User: Which surface of the target does this antibody Fv cover? The target is an Inh/omp19 family protease inhibitor from the Rhizobium/Agrobacterium group.

Target: ASAPTTTAPMPGAEPGAMAANALDITKESMVGSWRVNGSCDMFLTLTNLGSGSRGGTRGCVGELTAMGSWEVAGKQVLLKDRSGNQLGSVYKTADNRFQGQTSTGQSISLSR

Starting design: VH: EVQLQQSGTVLARPGTSVKMSCKASGYTFTSHPMHWVKQRPGQGLEWIGSIKPKNGETNYKQKFKGKAKLTAVTSASTAYMEVNSLTNEDSAVYYCTRFAKYSDDDYWGQGTLVTVSA VL: DIQMTQTTSSLSASLGDRVTIGCRASQDIRYGVNWYQQKPDGAVRLLIYYAQFLASGVPSRFSGSGSGTHFSLTISNLEQEDIGTYFCHQLRNNRSTFGSGTKLEIK

Modelled complex:
Amino acid sequence: ASAPTTTAPMPGAEPGAMAANALDITKESMVGSWRVNGSCDMFLTLTNLGSGSRGGTRGCVGELTAMGSWEVAGKQVLLKDRSGNQLGSVYKTADNRFQGQTSTGQSISLSR
Amino acid sequence: EVQLQQSGTVLARPGTSVKMSCKASGYTFTSHPMHWVKQRPGQGLEWIGSIKPKNGETNYKQKFKGKAKLTAVTSASTAYMEVNSLTNEDSAVYYCTRFAKYSDDDYWGQGTLVTVSA
Amino acid sequence: DIQMTQTTSSLSASLGDRVTIGCRASQDIRYGVNWYQQKPDGAVRLLIYYAQFLASGVPSRFSGSGSGTHFSLTISNLEQEDIGTYFCHQLRNNRSTFGSGTKLEIK
Repeated sequence: ASAPTTTAPMPGAEPGAMAANALDITKESMVGSWRVNGSCDMFLTLTNLGSGSRGGTRGCVGELTAMGSWEVAGKQVLLKDRSGNQLGSVYKTADNRFQGQTSTGQSISLSR
Repeated sequence: EVQLQQSGTVLARPGTSVKMSCKASGYTFTSHPMHWVKQRPGQGLEWIGSIKPKNGETNYKQKFKGKAKLTAVTSASTAYMEVNSLTNEDSAVYYCTRFAKYSDDDYWGQGTLVTVSA
Repeated sequence: DIQMTQTTSSLSASLGDRVTIGCRASQDIRYGVNWYQQKPDGAVRLLIYYAQFLASGVPSRFSGSGSGTHFSLTISNLEQEDIGTYFCHQLRNNRSTFGSGTKLEIK
């Protein structure tokens, strides 16, 4: 069966299971730059847009090239385009470590 | 709207001191550090130091330690800078500023012109 | 303190040109550079924050790039109103440093 047999979060696992073990997030702890999947950069700023706070990526490919806004919602960071459509989400697994996936299921790993 | 209103032009003699003010409005004064910047005629912008109004903590560029003194009076939402032992090199426009970090929420006072002459 | 070095003190360019102004930080500041414009009348305006984000109301012909210790500001399609002095700036731990500035003149 695909259901998890442990309580520990795993990268790429079902989103609901990951939220149960996720660490707390503050918006101010997220600002700045993050390494995405070891290959590109994500930027989270505090500039207010109607869709959330302004963000973006540099050197990323695929769905994350459209990332333009972000929001902390509960124990997740929602990654959105400039219009506010969700592109993916991540949860905190350790200090300066986040895991999650895009809306189509591609893994996202943030580190710094 | 955020405004930083600075005190007026000062004509001073060498060897004296000047104390200038920067009154903040439109935001919670204690929520952001206040920075001070010097610009001599025809020259660039030079950071002097900063103060955290909440607890009075200051940071100074080394050359301004002992030369400039930053204070804040939270009940008046006003930051102050005193520059002592004035010389011709202290003739400048002095700005107070609330720098943005990770945003474009950046604000500057209009500047205080200080002229030091005999 | 972190030093911010602008080796070019002045530039002369024609209307419509693309100009690039460089800035180097004495240590790795990741993307922590801002760019300011000072007009001839003395007014100071934030153009770019966090290396690449355009401040509100700034024309899209301005852009910023770079990371780590090397940064640049680019003005495409230079206009008369772009005359002024351009400063790079960093802010870390409530301490700040400006570059010495690059004066831009129109031929």

Expert: It covers neighboring strands carrying S33, D41, F43 and R54, plus the loop residues V31, G32 and T45 to T47. Light-chain CDR-L1 and CDR-L2 lie mainly over the strands, while CDR-H3 meets the loops. Binder residues take the prefix H: or L:, target residues take none, and numbering is sequential along each chain. All structures and binding effects here come from computation rather than experiment.

User: With the starting design as the incumbent, what does H:D104A do?

Expert: It is predicted to bind far more weakly. H:D104, in CDR-H3, only grazes T47, and the alanine variant has no reliable pose. So slight a contact doesn't explain the loss, though the aspartate may support the loop's shape.

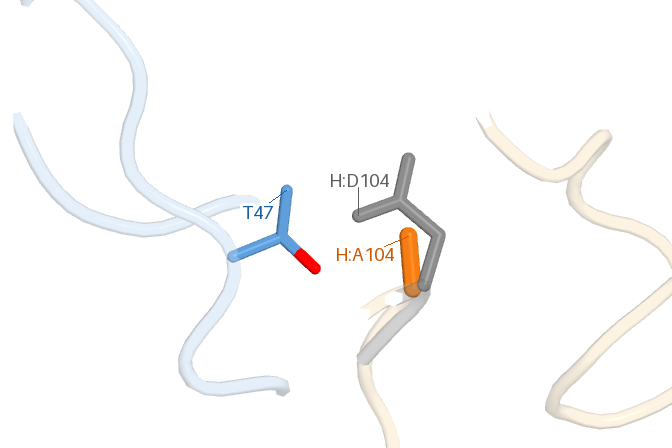
H:D104A beside T47, with the old side chain gray, the new one orange and target residues blue. Each close-up shows one of several predicted models, with close polar atoms joined by dashes; the description keeps to bonds found in a majority of the models.

User: What about L:Q52E in CDR-L2?

Expert: Predicted affinity is much lower. The glutamine rests against F43, whereas the glutamate variant cannot be placed with confidence. Their shapes are nearly the same, which suggests that a negative charge is unwelcome beside this aromatic ring.

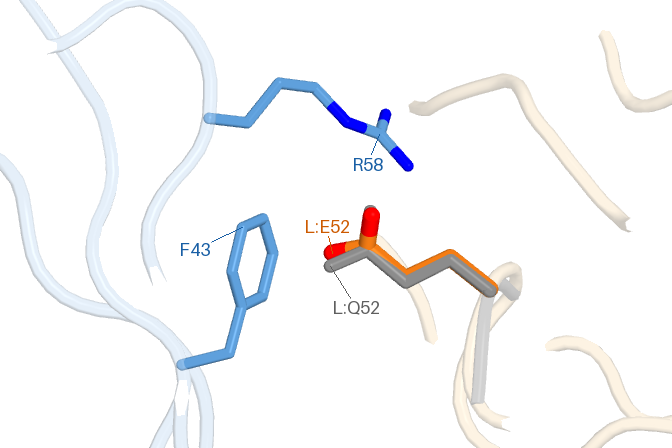
L:Q52E, overlaid on the incumbent's pose, with F43 and R58.

User: How does H:S103G fare?

Expert: It is expected to hurt badly. This CDR-H3 serine sits against L46, and with glycine the pose becomes uncertain. Removing the side chain probably costs that contact and may loosen the loop.

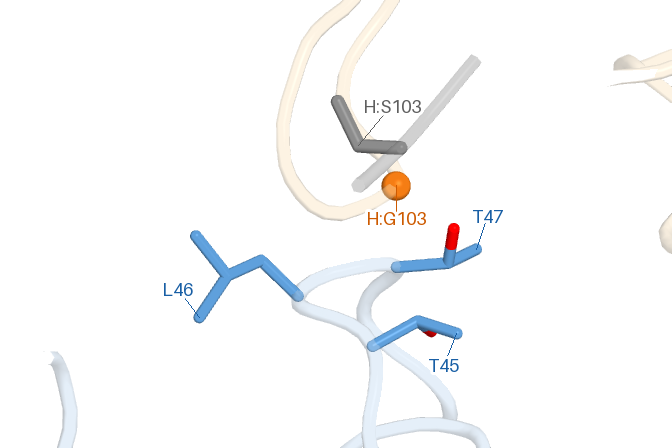
H:S103G, overlaid on the incumbent's pose, with T45, L46 and T47.

User: And L:Y31T in CDR-L1?

Expert: The variant is predicted to bind much more weakly. The tyrosine lies against S33 and F43 and hydrogen-bonds to D41. No dependable pose emerges with threonine, which is probably too short to span those residues.

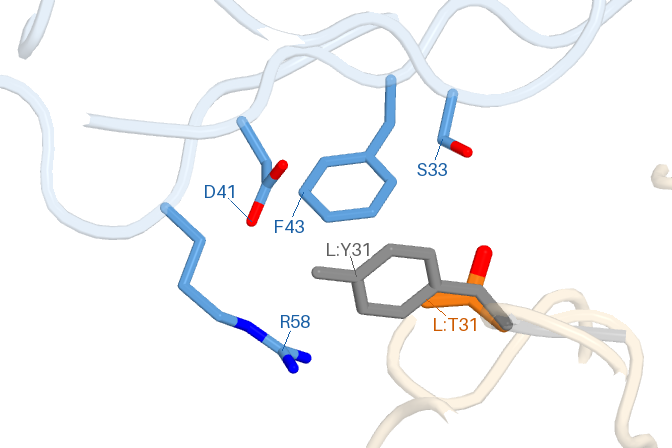
L:Y31T, overlaid on the incumbent's pose, with S33, D41, F43 and R58.

User: What happens with L:Y50S?

Expert: Predicted affinity falls sharply. This CDR-L2 tyrosine covers G32 and F43 and hydrogen-bonds to the backbone of S33. Serine keeps a hydroxyl but has neither the reach nor the flat packing surface, a likely reason why the variant finds no convincing pose.

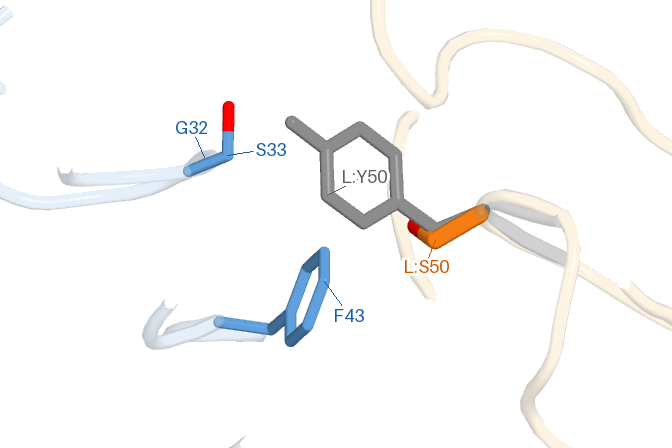
L:Y50S, overlaid on the incumbent's pose, with G32, S33 and F43.

User: What does L:Q52D do?

Expert: It is expected to hurt severely. Glutamine's contact with F43 again gives way to an uncertain pose. Acids of both lengths fare poorly despite the nearby R58, perhaps because shielding a carboxylate from water costs more than any salt bridge repays.

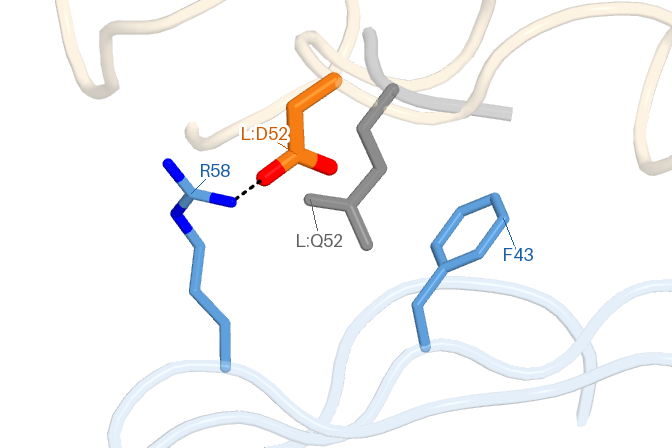
L:Q52D with F43 and R58.

User: How about L:F53W, also in CDR-L2?

Expert: It is predicted to bind far more weakly. The phenylalanine nestles among F43, T45 and R54, and the tryptophan variant has no trustworthy placement. The larger ring system may not fit that space. The starting design remains the incumbent.

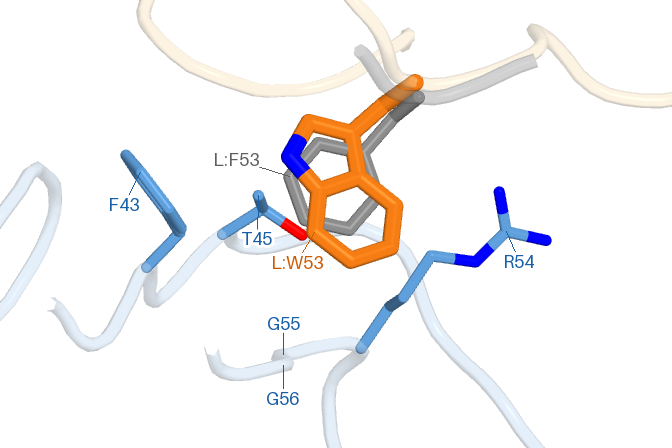
L:F53W with F43, T45, R54, G55 and G56.

User: What is the effect of L:Y50F?

Expert: It is predicted to bind much more tightly and becomes the incumbent. The hydrogen bond to the S33 backbone disappears, but the ring keeps G32 and F43 and now also presses against S33 and T45. Taken with the serine result, this suggests that the ring is what counts and that it seats better without a hydroxyl. A modelled hydrogen bond is not always a net benefit.

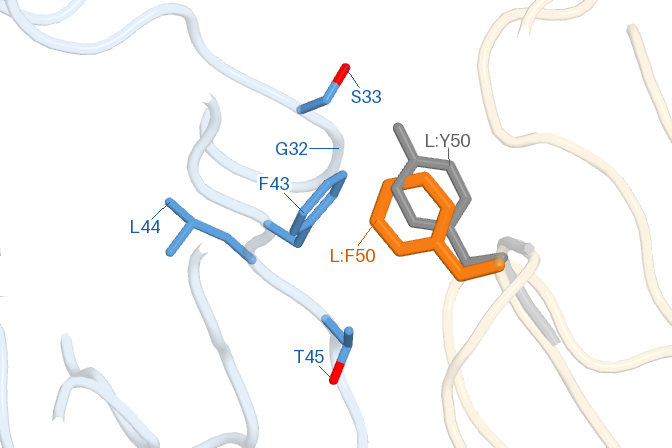
L:Y50F with G32, S33, F43, L44 and T45.

User: On that background, what does L:L54M do?

Expert: Predicted affinity is essentially unchanged, so the incumbent stays. This CDR-L2 position hydrogen-bonds to R54 through its backbone, which methionine does just as leucine does. Elsewhere, L:Y31 gains contact with R58, while L:Q52 loses a hydrogen bond that it makes to R58 in the incumbent.

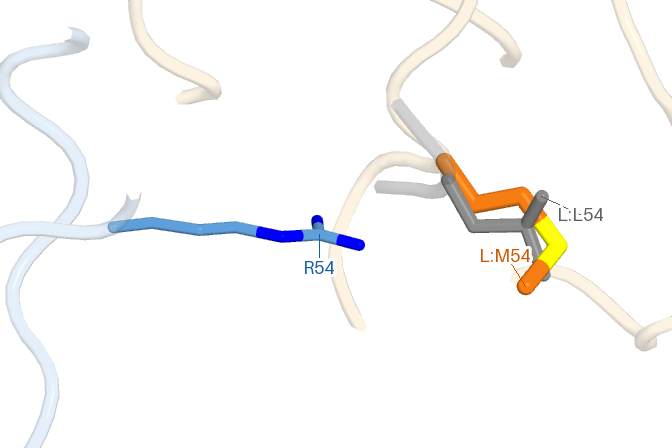
L:L54M with R54.

User: What about L:Y31T, now alongside L:Y50F?

Expert: It is again expected to hurt greatly. The tyrosine's contacts with S33, D41 and F43 give way to an unreliable pose. The gain at L:F50 apparently cannot make up for a short side chain here.

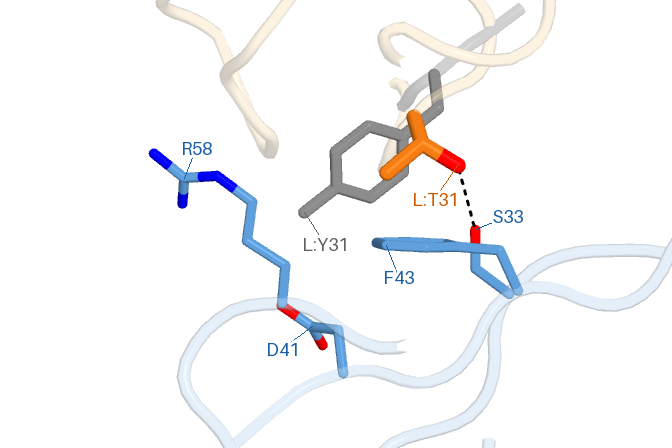
L:Y31T with S33, D41, F43 and R58.

User: How does H:S103N fare?

Expert: Predicted affinity is far lower. Asparagine keeps serine's contact with L46 and even adds T47, so the contacts don't account for the drop. Since glycine also fares badly, the position may need something close to serine's size.

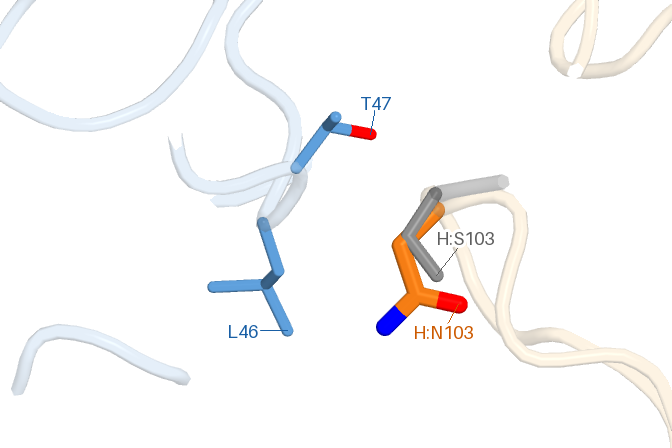
H:S103N with L46 and T47.

User: And H:F99L, at the base of CDR-H3?

Expert: It is expected to help, and it joins L:Y50F in the incumbent. Neither phenylalanine nor leucine makes lasting contact with the target, so the effect is presumably indirect, perhaps through how the loop sits on the rest of the antibody.

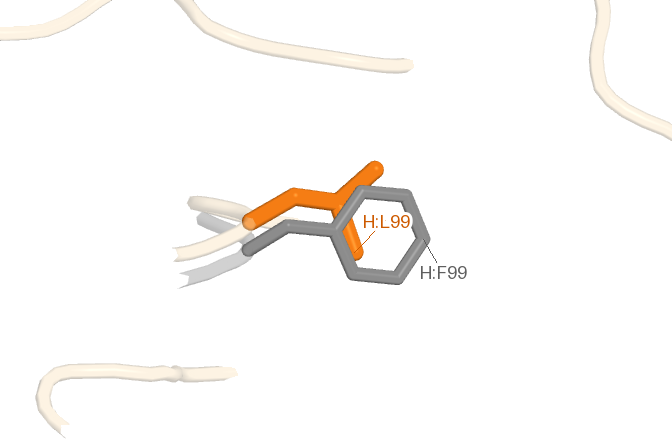
H:F99L, with no target residue close enough to be drawn.

User: What does H:Y102F do in the same loop?

Expert: The variant is predicted to bind far more weakly and is dropped. Both rings lie against V31 and G32, and both residues form a backbone-to-backbone hydrogen bond with L46. The hydroxyl seems to matter for a reason these contacts don't reveal, so the lesson from L:Y50F does not transfer.

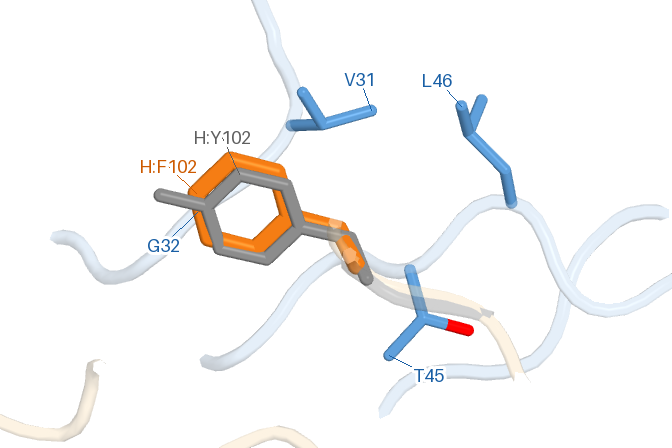
H:Y102F with V31, G32, T45 and L46.

User: What happens with L:Q52F?

Expert: Predicted affinity is higher, and the mutation joins the incumbent. Glutamine touches F43 and hydrogen-bonds to R58, whereas phenylalanine packs against both. An aromatic ring can pair favorably with another ring and with an arginine. Together with the two acids, this points to a site that prefers uncharged packing surface.

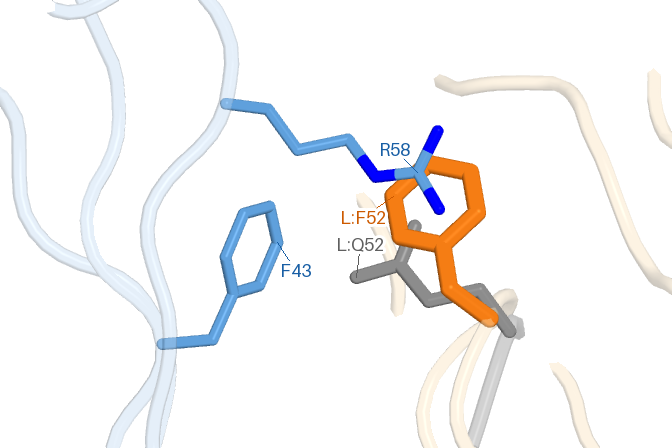
L:Q52F with F43 and R58.

User: How about L:Y31F?

Expert: It is predicted to bind about as tightly, so the incumbent keeps its tyrosine. Phenylalanine loses the hydrogen bond to D41 but retains the packing against S33, D41 and F43. Set beside the threonine trials, this implies that the ring does the work and the hydroxyl is optional.

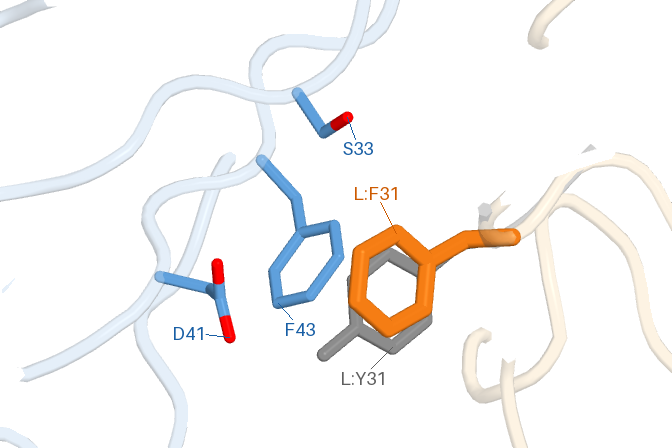
L:Y31F with S33, D41 and F43.

User: Which design is best overall?

Expert: The one carrying H:F99L/L:Y50F/L:Q52F. It has a confidently modelled interface and is predicted to bind much more tightly than the starting design.

Final design: VH: EVQLQQSGTVLARPGTSVKMSCKASGYTFTSHPMHWVKQRPGQGLEWIGSIKPKNGETNYKQKFKGKAKLTAVTSASTAYMEVNSLTNEDSAVYYCTRLAKYSDDDYWGQGTLVTVSA VL: DIQMTQTTSSLSASLGDRVTIGCRASQDIRYGVNWYQQKPDGAVRLLIYFAFFLASGVPSRFSGSGSGTHFSLTISNLEQEDIGTYFCHQLRNNRSTFGSGTKLEIK

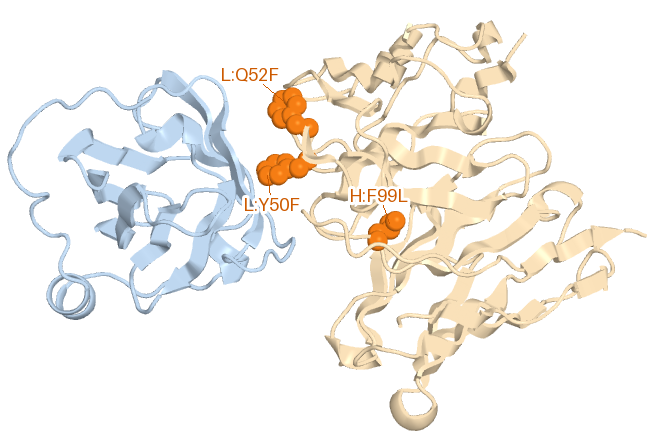
The final complex, with the target pale blue, the binder pale orange and the side chains that differ from the start as orange spheres.

User: So what does this target want from a binder?

Expert: The predictions favor a cluster of aromatic rings around F43. That means phenylalanine at L:50, also covering G32, S33 and T45; phenylalanine at L:52, reaching R58; phenylalanine at L:53, against T45, R54 and G55; and tyrosine or phenylalanine at L:31, beside S33 and D41. At the edges, L:54 accepts leucine or methionine. L:R30 and the framework residue L:Y49 hydrogen-bond to S33 and T47 respectively, though neither is tested by mutation.

In CDR-H3, the predictions favor keeping H:Y102 against V31 and G32, H:S103 against L46, and H:D104, whose backbone hydrogen-bonds to T47 in the final design. Away from the target, H:99 does better with leucine than with phenylalanine.

They disfavor acids at L:52, small polar residues at L:31 or L:50, tryptophan at L:53, phenylalanine at H:102, glycine or asparagine at H:103, and alanine at H:104.